The target is an SH3b domain-containing protein from an Actinomycetes bacterium, possibly just one domain of it: MDDENSSKEDIENVKFFLKKLHHFLNDNDCQLDIQRDRKRQDQSDPNSTKNTIIDLDYKMEDIQEELLSLKTGDYIKTVKDKSRPGSSDYWIFSKKIGGRDIYIKLKIHSVNKVHLMSFHYATFDIEDKPYK

The starting binder is a nanobody (VHH) of 117 residues: EVQLVESGGGLVQTGGSLRLSCTASGSISDFLFMGWYRQVPGTQYELVAGIYSSGSTKYEDSVKGRFTISRDNAKNTLYLQMNSLKPEDTGMYYCAGVDIEDGYPSWGQGTQVTVSS

In silico complex, binder last:
């Protein structure tokens, strides 16, 4: 279902994105940039990206491995970056880690950077995935 | 930030019907999930009914066959049709929506449903 701000990409586009992500994350010069804190978020929120990573006891390597293992069945939707119109889109995935759904939102920048905008526990069951 | 406002609660007799509405300040087509939750005083919030962006629905066992969740994207409104109401349905009903932008819920202020015997 597509609308003004979000779209469901064809599975071939999801495969292409994941192949590209794999390429960037394995490049020695590529940076994985993680947004740990978000505007308007309570620092005590146990479901923030920061606190999710703390709760999982994950280091950068662990987070990178989770991104490298994303599959087309984990895909949810693609959304435009409202803060930077015309820039690359965010891709949204979810997967279970330790029995809990993790909401994952990321983009590949045009030059050697992967920006991980969200990596946090979901507060609802994430069952509605197009290629599951 | 999207704001959610519930309406349609009230006092109704056992066996009666109510229709709750939840109007969003923005597009509800951007929500991954919307749901109605209820709280009986002294209890935790429980999902009563939910609807995913695909249109798939889920219901608490005790309301199946009696309650129907639906949405109207053009009006940015979520509905809960409640039929065959029972005293145990009494509680504060909240609308919640999970925006695709960040994956976190937004909550309304609630509307009271009271079912008299």
């Amino acid at each position: 279902m597509d609308d003004e701000n979000s779209s469901k990409e064809d599975i071939e586009n999801v495969k292409f994105f994941l192949k590209k992500l794999h390429h960037f994350l394995n490049d020695n010069d590529c940076q994985l940039d993680i947004q740990r804190d978000r505007k308007r978020q309570d620092q005590s929120d146990p479901n923030s990206t920061k606190n999710t990573i703390i709760d999982l006891d994950y280091k950068m390597e662990d987070i990178q491995e989770e991104l490298l293992s994303l599959k087309t069945g984990d895909y949810i939707k693609t959304v435009k970056d409202k803060s930077r119109p015309g820039s690359s889109d965010y891709w949204i995935f979810s997967k279970k880690i330790g029995g809990r759904d993790i909401y994952i939102k990321l983009k590949i920048h045009s030059v050697n950077k992967v920006h991980l905008m969200s990596f946090h526990y979901a507060t609802f069951d994430i069952e509605d995935k197009p290629y599951k | 930030e999207v704001q959610l406002v519930e309406s349609g609660g009230g006092l109704v007799q056992t066996g009666g019907s109510l229709r709750l509405s939840c109007t969003a300040s923005g597009s509800i087509s951007d929500f991954l999930f919307m749901g109605w939750y209820r709280q009986v005083p002294g209890t935790q919030y429980e999902l009563v009914a939910g609807i995913y962006s695909s249109g798939s629905t889920k219901y608490e066992d005790s309301v199946k066959g009696r309650f129907t969740i639906s949405r109207d994207n053009a009006k940015n409104t979520l509905y809960l049709q409640m039929n065959s109401l029972k005293p145990e349905d009494t509680g504060m009903y909240y609308c919640a929506g999970v925006d695709i932008e960040d994956g976190y819920p937004s909550w309304g202020q609630g509307t009271q449903v009271t079912v008299s015997s």

The site combines strands, bearing the target's K77, V79, Y103, K105 and H120, with loops that include the acidic N-terminus and the stretch from A122 to D128. At the start, the binder's CDR1 lies by target D3 and F124, CDR2 faces D125, E127 and D128, and CDR3 reaches across the strands. Numbering runs sequentially along each chain and follows no antibody scheme.

Every structure and binding outcome here comes from computation, with nothing measured. Each round changes the best design so far, called the parent sequence.

Before S29R goes on an order sheet, is it expected to hurt binding? No, it is predicted to be essentially neutral. In CDR1, the binder's S29 only grazes target D3, while arginine rests against it. A positive side chain suits this acidic region in principle, but no salt bridge appears. The parent sequence stays as it is.

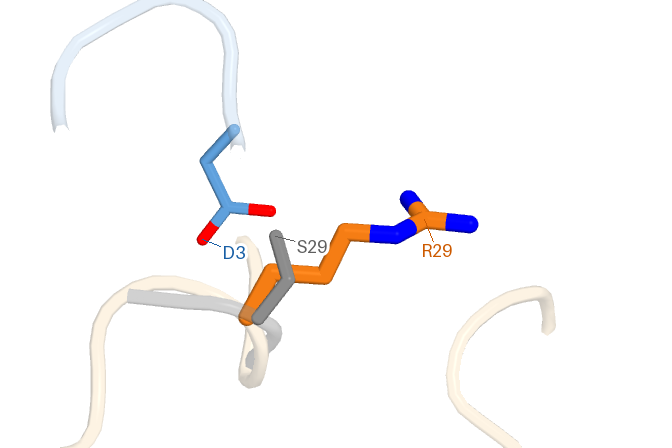
S29R beside target D3, with the old side chain in gray, the new one in orange and target residues in blue. These views use one predicted model apiece and draw its polar contacts as dashes; some don't hold up in repeat predictions, and the text doesn't count them.

Is a variant with both S29R and I100P going to bind the target worse? No, the prediction is better. R29 now lies against target D2. In CDR3, I100 touches target K77, V79 and I92; proline keeps only V79 of these, along with the backbone hydrogen bond to target Y103. The binder's L32 picks up K77, while its Y52 loses target F124.

Since S29R alone is neutral, the gain probably comes from the proline or from the pairing. Proline restricts the backbone and may hold CDR3 in a suitable shape. Both substitutions enter the parent sequence.

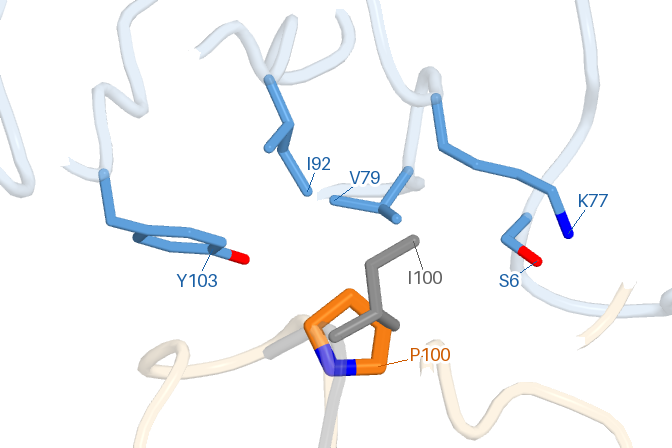
I100P with target K77, V79, I92 and Y103.

Would the binder bind better or worse after D30N? Much worse, according to the prediction. The binder's D30, in CDR1, hydrogen-bonds to target S6 but sits near the like charge of target D3. Asparagine removes that repulsion and hydrogen-bonds to both. This looks like an improvement, so the contacts do not explain the loss. D30 stays.

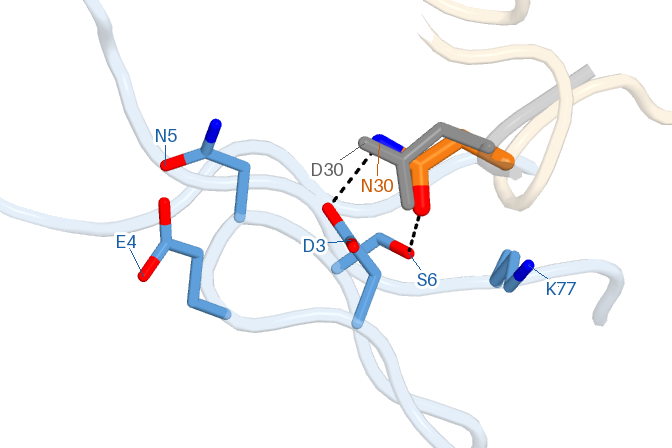
D30N with target D3, E4, N5 and S6.

Could S54K with E101D give the binder a tighter hold? No, the predicted hold is far looser. In the parent sequence, S54 of CDR2 hydrogen-bonds to target D128, and E101 of CDR3 makes a salt bridge and a backbone hydrogen bond with target K105. The variant cannot be placed reliably on the target. Lysine may be too long for the serine's spot, or aspartate too short to reach K105, but the effects cannot be separated. Neither is kept.

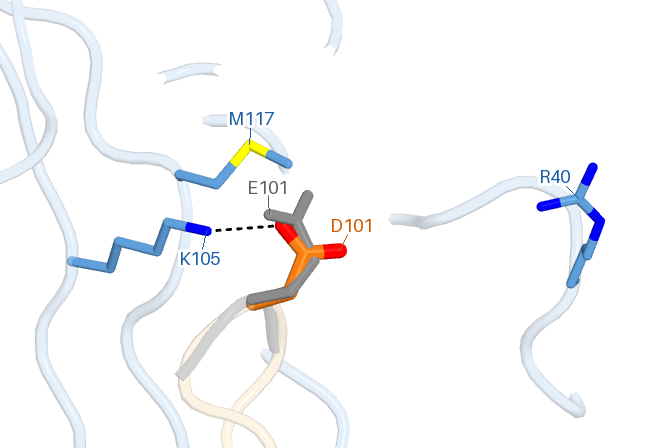
E101D with target R40, K105 and M117.

Which binds more strongly, the S56L variant or the parent sequence? Neither; they look equivalent in the model. The binder's S56, in CDR2, just brushes target D128, and leucine finds no lasting partner, though the binder's Y52 gains contact with target E127. Position 56 appears peripheral, and the serine remains.

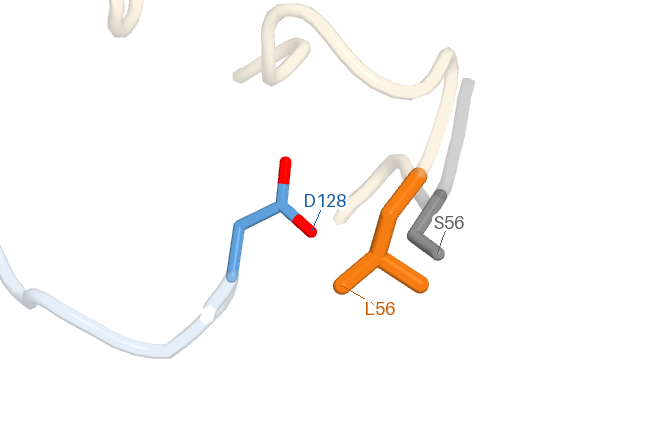
S56L near target D128.

Does F33R with V98T improve binding, or is it a liability? It is predicted to be a serious liability. The binder's F33 in CDR1 and V98 in CDR3 both press against target F124, and the variant has no dependable bound position. Putting a charge and a hydroxyl beside that aromatic ring plausibly spoils a hydrophobic contact, although either substitution could be responsible. Both are dropped.

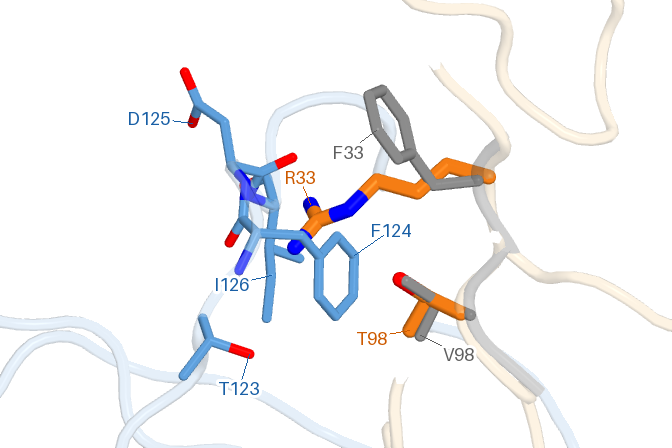
F33R and V98T laid onto the earlier design's pose, with target T123, F124, D125 and I126.

Should anyone ordering K58L with D102Y expect binding to suffer? Yes, the predicted loss is large. The binder's K58, in CDR2, forms salt bridges with target D125 and E127. Its D102, in CDR3, touches target R38 and makes a backbone hydrogen bond to H120. No trustworthy complex emerges for the variant. Leucine cannot pair with acids, and tyrosine replaces a small acid near an arginine with a bulky ring, so either may matter. The parent sequence is unchanged.

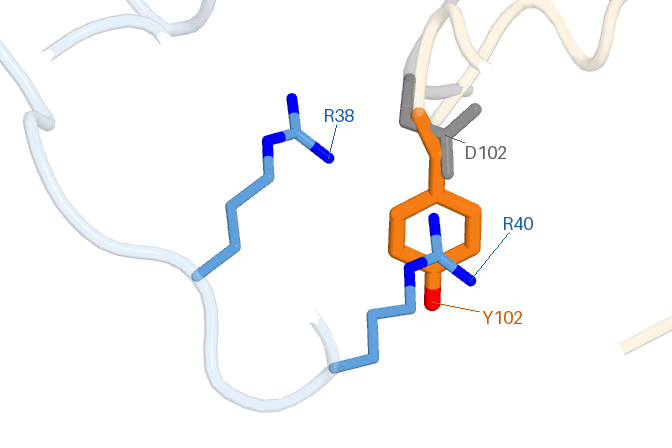
D102Y laid onto the earlier design's pose, with target R38 and R40.

Is the variant carrying V98L and Y104S going to bind worse? Yes, far worse by the computed result. Both sit in CDR3: V98 meets target F124, while Y104 lies against target Q41, N47 and H120, hydrogen-bonding to Q41 and the N47 backbone. The model cannot settle on how the variant binds. Leucine may crowd F124, and serine cannot span the tyrosine's contacts, but the blame cannot be assigned. Neither goes forward.

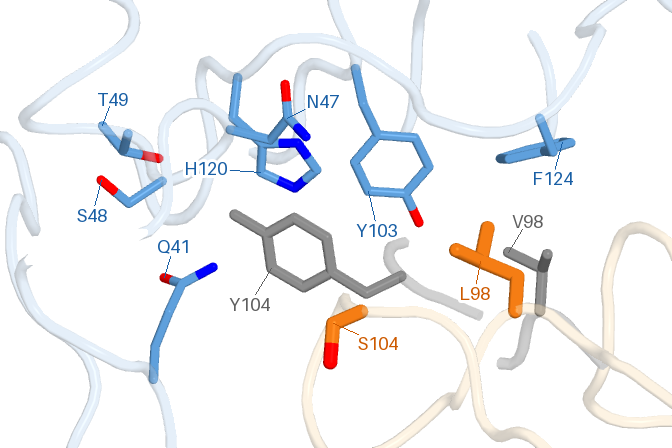
Y104S and V98L laid onto the earlier design's pose, with target Q41, N47, H120 and F124.

Would binding be better or worse after F33L? Neither; it should be similar, the prediction says. Leucine in CDR1 sits against target F124 as phenylalanine does, suggesting that this contact can do without an aromatic ring. In CDR3, E101 gains a backbone hydrogen bond to target R38, and P105 loses target T123. The parent sequence keeps F33.

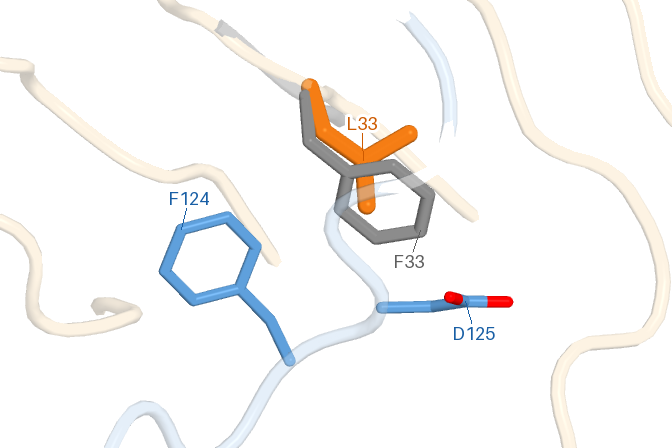
F33L with target F124 and D125.

Could V98W tighten the binder's hold? No, the modelled hold is much looser. Valine in CDR3 touches only target F124, whereas tryptophan spreads over A122, T123, F124 and I126, and the binder shifts. Its S56 gains a hydrogen bond to target D128, and its P100 gains contacts with target Y103 and H120. However, binder D30, L32 and P100 lose target S6, K77 and V79, respectively. The large ring seems to win local contact by displacing the rest of the interface. V98 stays.

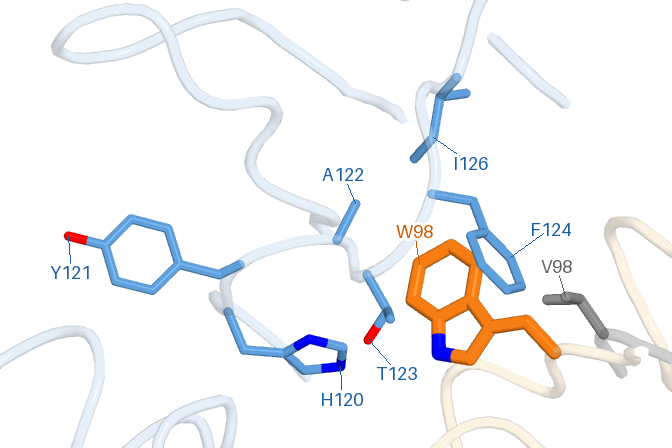
V98W with target A122, T123, F124 and I126.

How does Y104N rank against the parent sequence? The variant is predicted to bind more strongly. Asparagine in CDR3 gives up the tyrosine's contacts with target Q41, N47 and H120. It instead nestles against target A122 and T123, hydrogen-bonding to the backbone of Y121 and T123 and to the T123 side chain. An amide can both donate and accept hydrogen bonds, which likely suits this stretch of backbone.

The binder's E101 also gains a salt bridge and backbone hydrogen bond with target R38, while losing its backbone bond to K105, and the binder's P105 reaches target F124. Y104N joins the parent sequence.

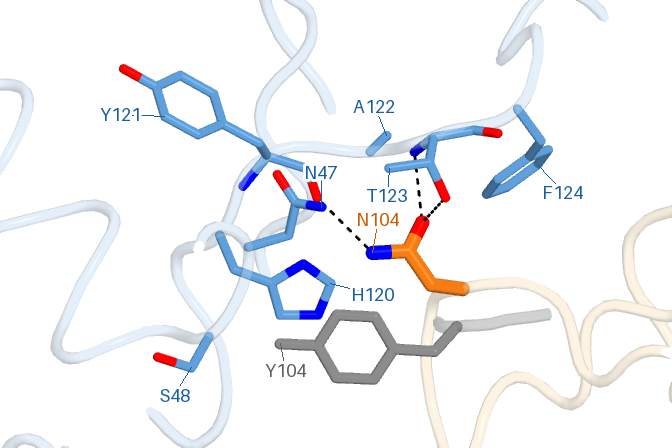
Y104N with target N47, H120, Y121, A122 and T123.

Does N104T improve binding, or is it a liability? It is a predicted liability. Threonine only skims target H120 and T123, without the asparagine's hydrogen bonds to Y121 and T123. The binder's P105 loses target F124, though its E101 regains the backbone bond to target K105. Being small and polar appears insufficient here; the amide's reach and geometry probably matter. N104 is retained.

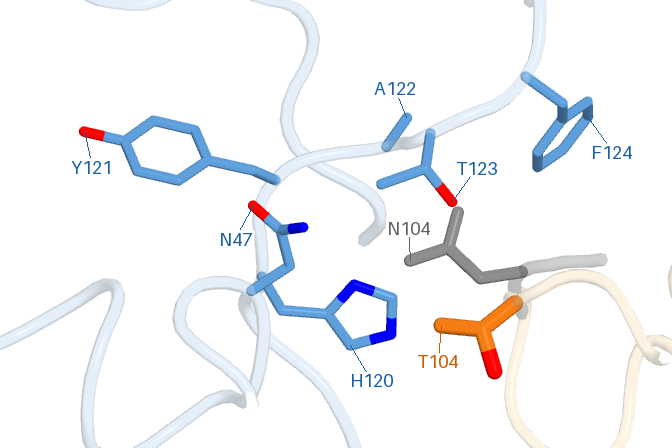
N104T with target H120, Y121, A122 and T123.

Before D30M with D102L is ordered, is there reason to think it hurts binding? Yes, predicted binding suffers badly. The binder's D30 now lies against target N5 and S6, hydrogen-bonding to their backbone and the S6 side chain, despite the like charge of nearby E4. Its D102 makes only slight contact with target H120. The variant yields no credible placement. Methionine cannot reproduce the aspartate's hydrogen bonds, a plausible cause, but D102L may contribute too. Both aspartates stay.

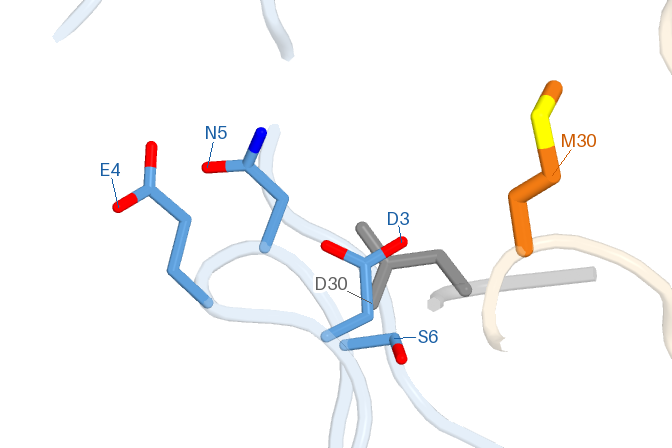
D30M with target D3, E4, N5 and S6.

Is the variant with Y52K and P100M going to bind worse? Yes, it is computed to be much worse. The binder's Y52, in CDR2, hydrogen-bonds to the target's D125 backbone and leans on D128. Its P100 touches target V79 and makes a backbone hydrogen bond to Y103. How the variant would sit is unresolved. Lysine matches the local acids in charge but lacks tyrosine's ring and hydroxyl, and methionine removes proline's restraint. Either could be costly, and neither is adopted.

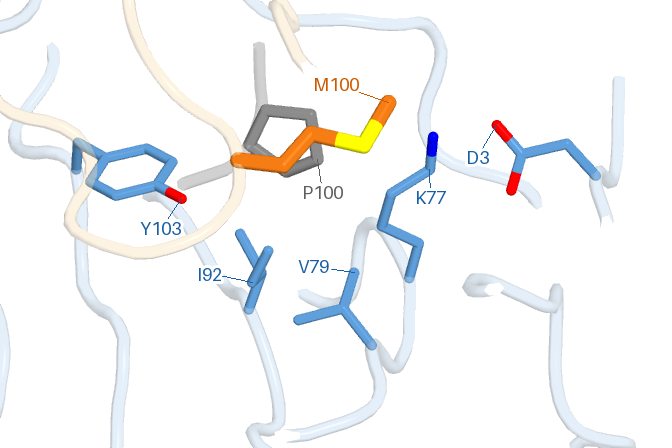
P100M with target K77, V79, I92 and Y103.

Would the binder do better or worse with K58Y and P105N? Far worse, in the prediction. The parent sequence pairs K58 with target D125 and E127, and sets P105 of CDR3 against target T123 and F124. No reliable binding arrangement is found for the variant. It lacks both the positive charge and the compact nonpolar ring, and their shares of the loss are unknown. The pair is discarded.

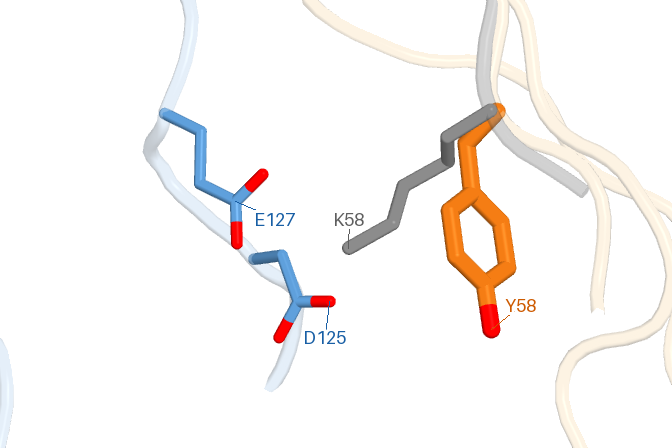
K58Y laid onto the earlier design's pose, with target D125 and E127.

Could F33V with P100V give a tighter hold? No, a much looser one is predicted. In the parent sequence, F33 meets target F124 and P100 meets target V79 and Y103; the variant's position is too uncertain to read contacts from. Valine may fall short of F124, which leucine can reach, or CDR3 may miss its proline. Staying hydrophobic does not seem to be enough, and neither substitution is kept.

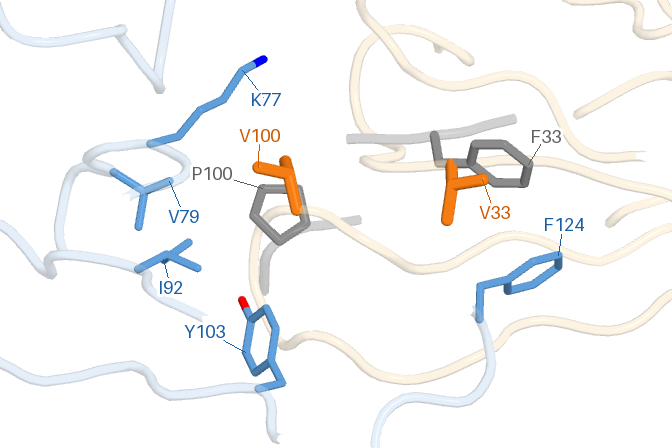
P100V and F33V with target V79, I92, Y103 and F124.

Which binds more strongly, the variant with L32Y and K58L or the parent sequence? The parent sequence, by a wide predicted margin. The binder's L32, in CDR1, fits against target I76, K77 and Y103, while K58 bridges to target D125 and E127. The variant lacks a convincing bound structure. Tyrosine may overfill the leucine's space. Every variant lacking K58 fares badly, but each carries another substitution, so the lysine's importance remains an inference. Neither change is carried forward.

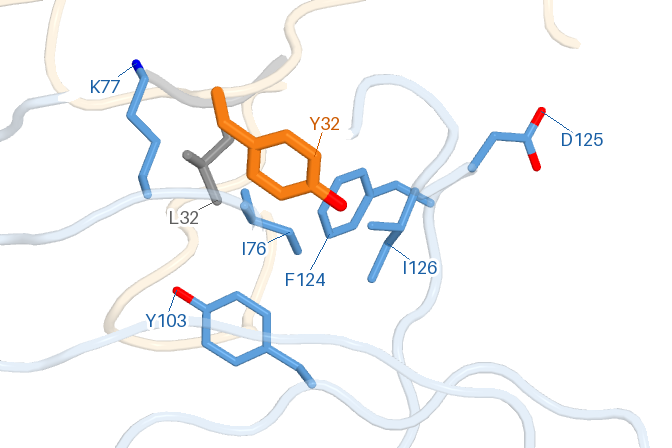
L32Y laid onto the earlier design's pose, with target I76, K77 and Y103.

The best design overall carries S29R, I100P and Y104N. It is predicted to bind far better than the starting nanobody, with moderate confidence in the modelled interface. Its sequence is: EVQLVESGGGLVQTGGSLRLSCTASGSIRDFLFMGWYRQVPGTQYELVAGIYSSGSTKYEDSVKGRFTISRDNAKNTLYLQMNSLKPEDTGMYYCAGVDPEDGNPSWGQGTQVTVSS

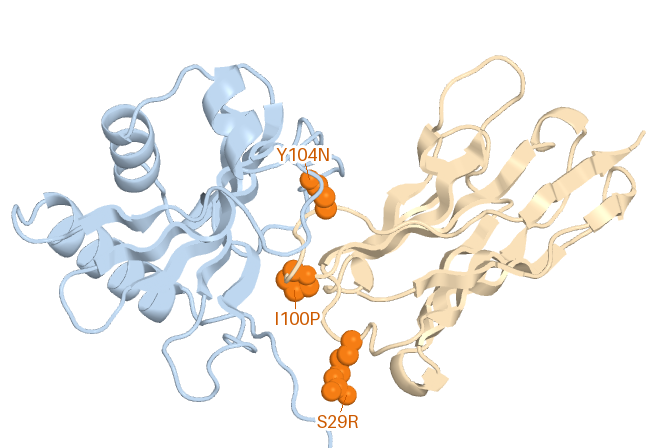
The whole final complex, with the target in pale blue, the binder in pale orange and side chains that differ from the start as orange spheres.

What does this target want from a binder? The predictions favor a close hydrophobic fit around target F124, supplied by phenylalanine or leucine at binder position 33, a small valine at 98 and proline at 105. Next to it, the target's Y121 to T123 stretch favors asparagine at binder position 104 over tyrosine or threonine. On the strands, the binder's L32 covers target I76, K77 and Y103, and its P100 meets V79.

Polar contacts surround these. The binder's D30 hydrogen-bonds to target N5 and S6, and its R29 pairs with target D2, though arginine brings no predicted gain alone. Binder Y52, S54 and K58 engage the acidic loop from D125 to D128, and binder E101 pairs with target R38 and K105. Support for these last four residues, and for L32, D102 and P105, comes only from contacts and paired substitutions.

The predictions argue against tryptophan at binder position 98, against replacing D30 merely to relieve a charge repulsion and, less certainly, against polar side chains in place of F33 and V98 or the loss of the charge at 58. They favor side chains that fit the existing pose over ones that simply touch more of the target.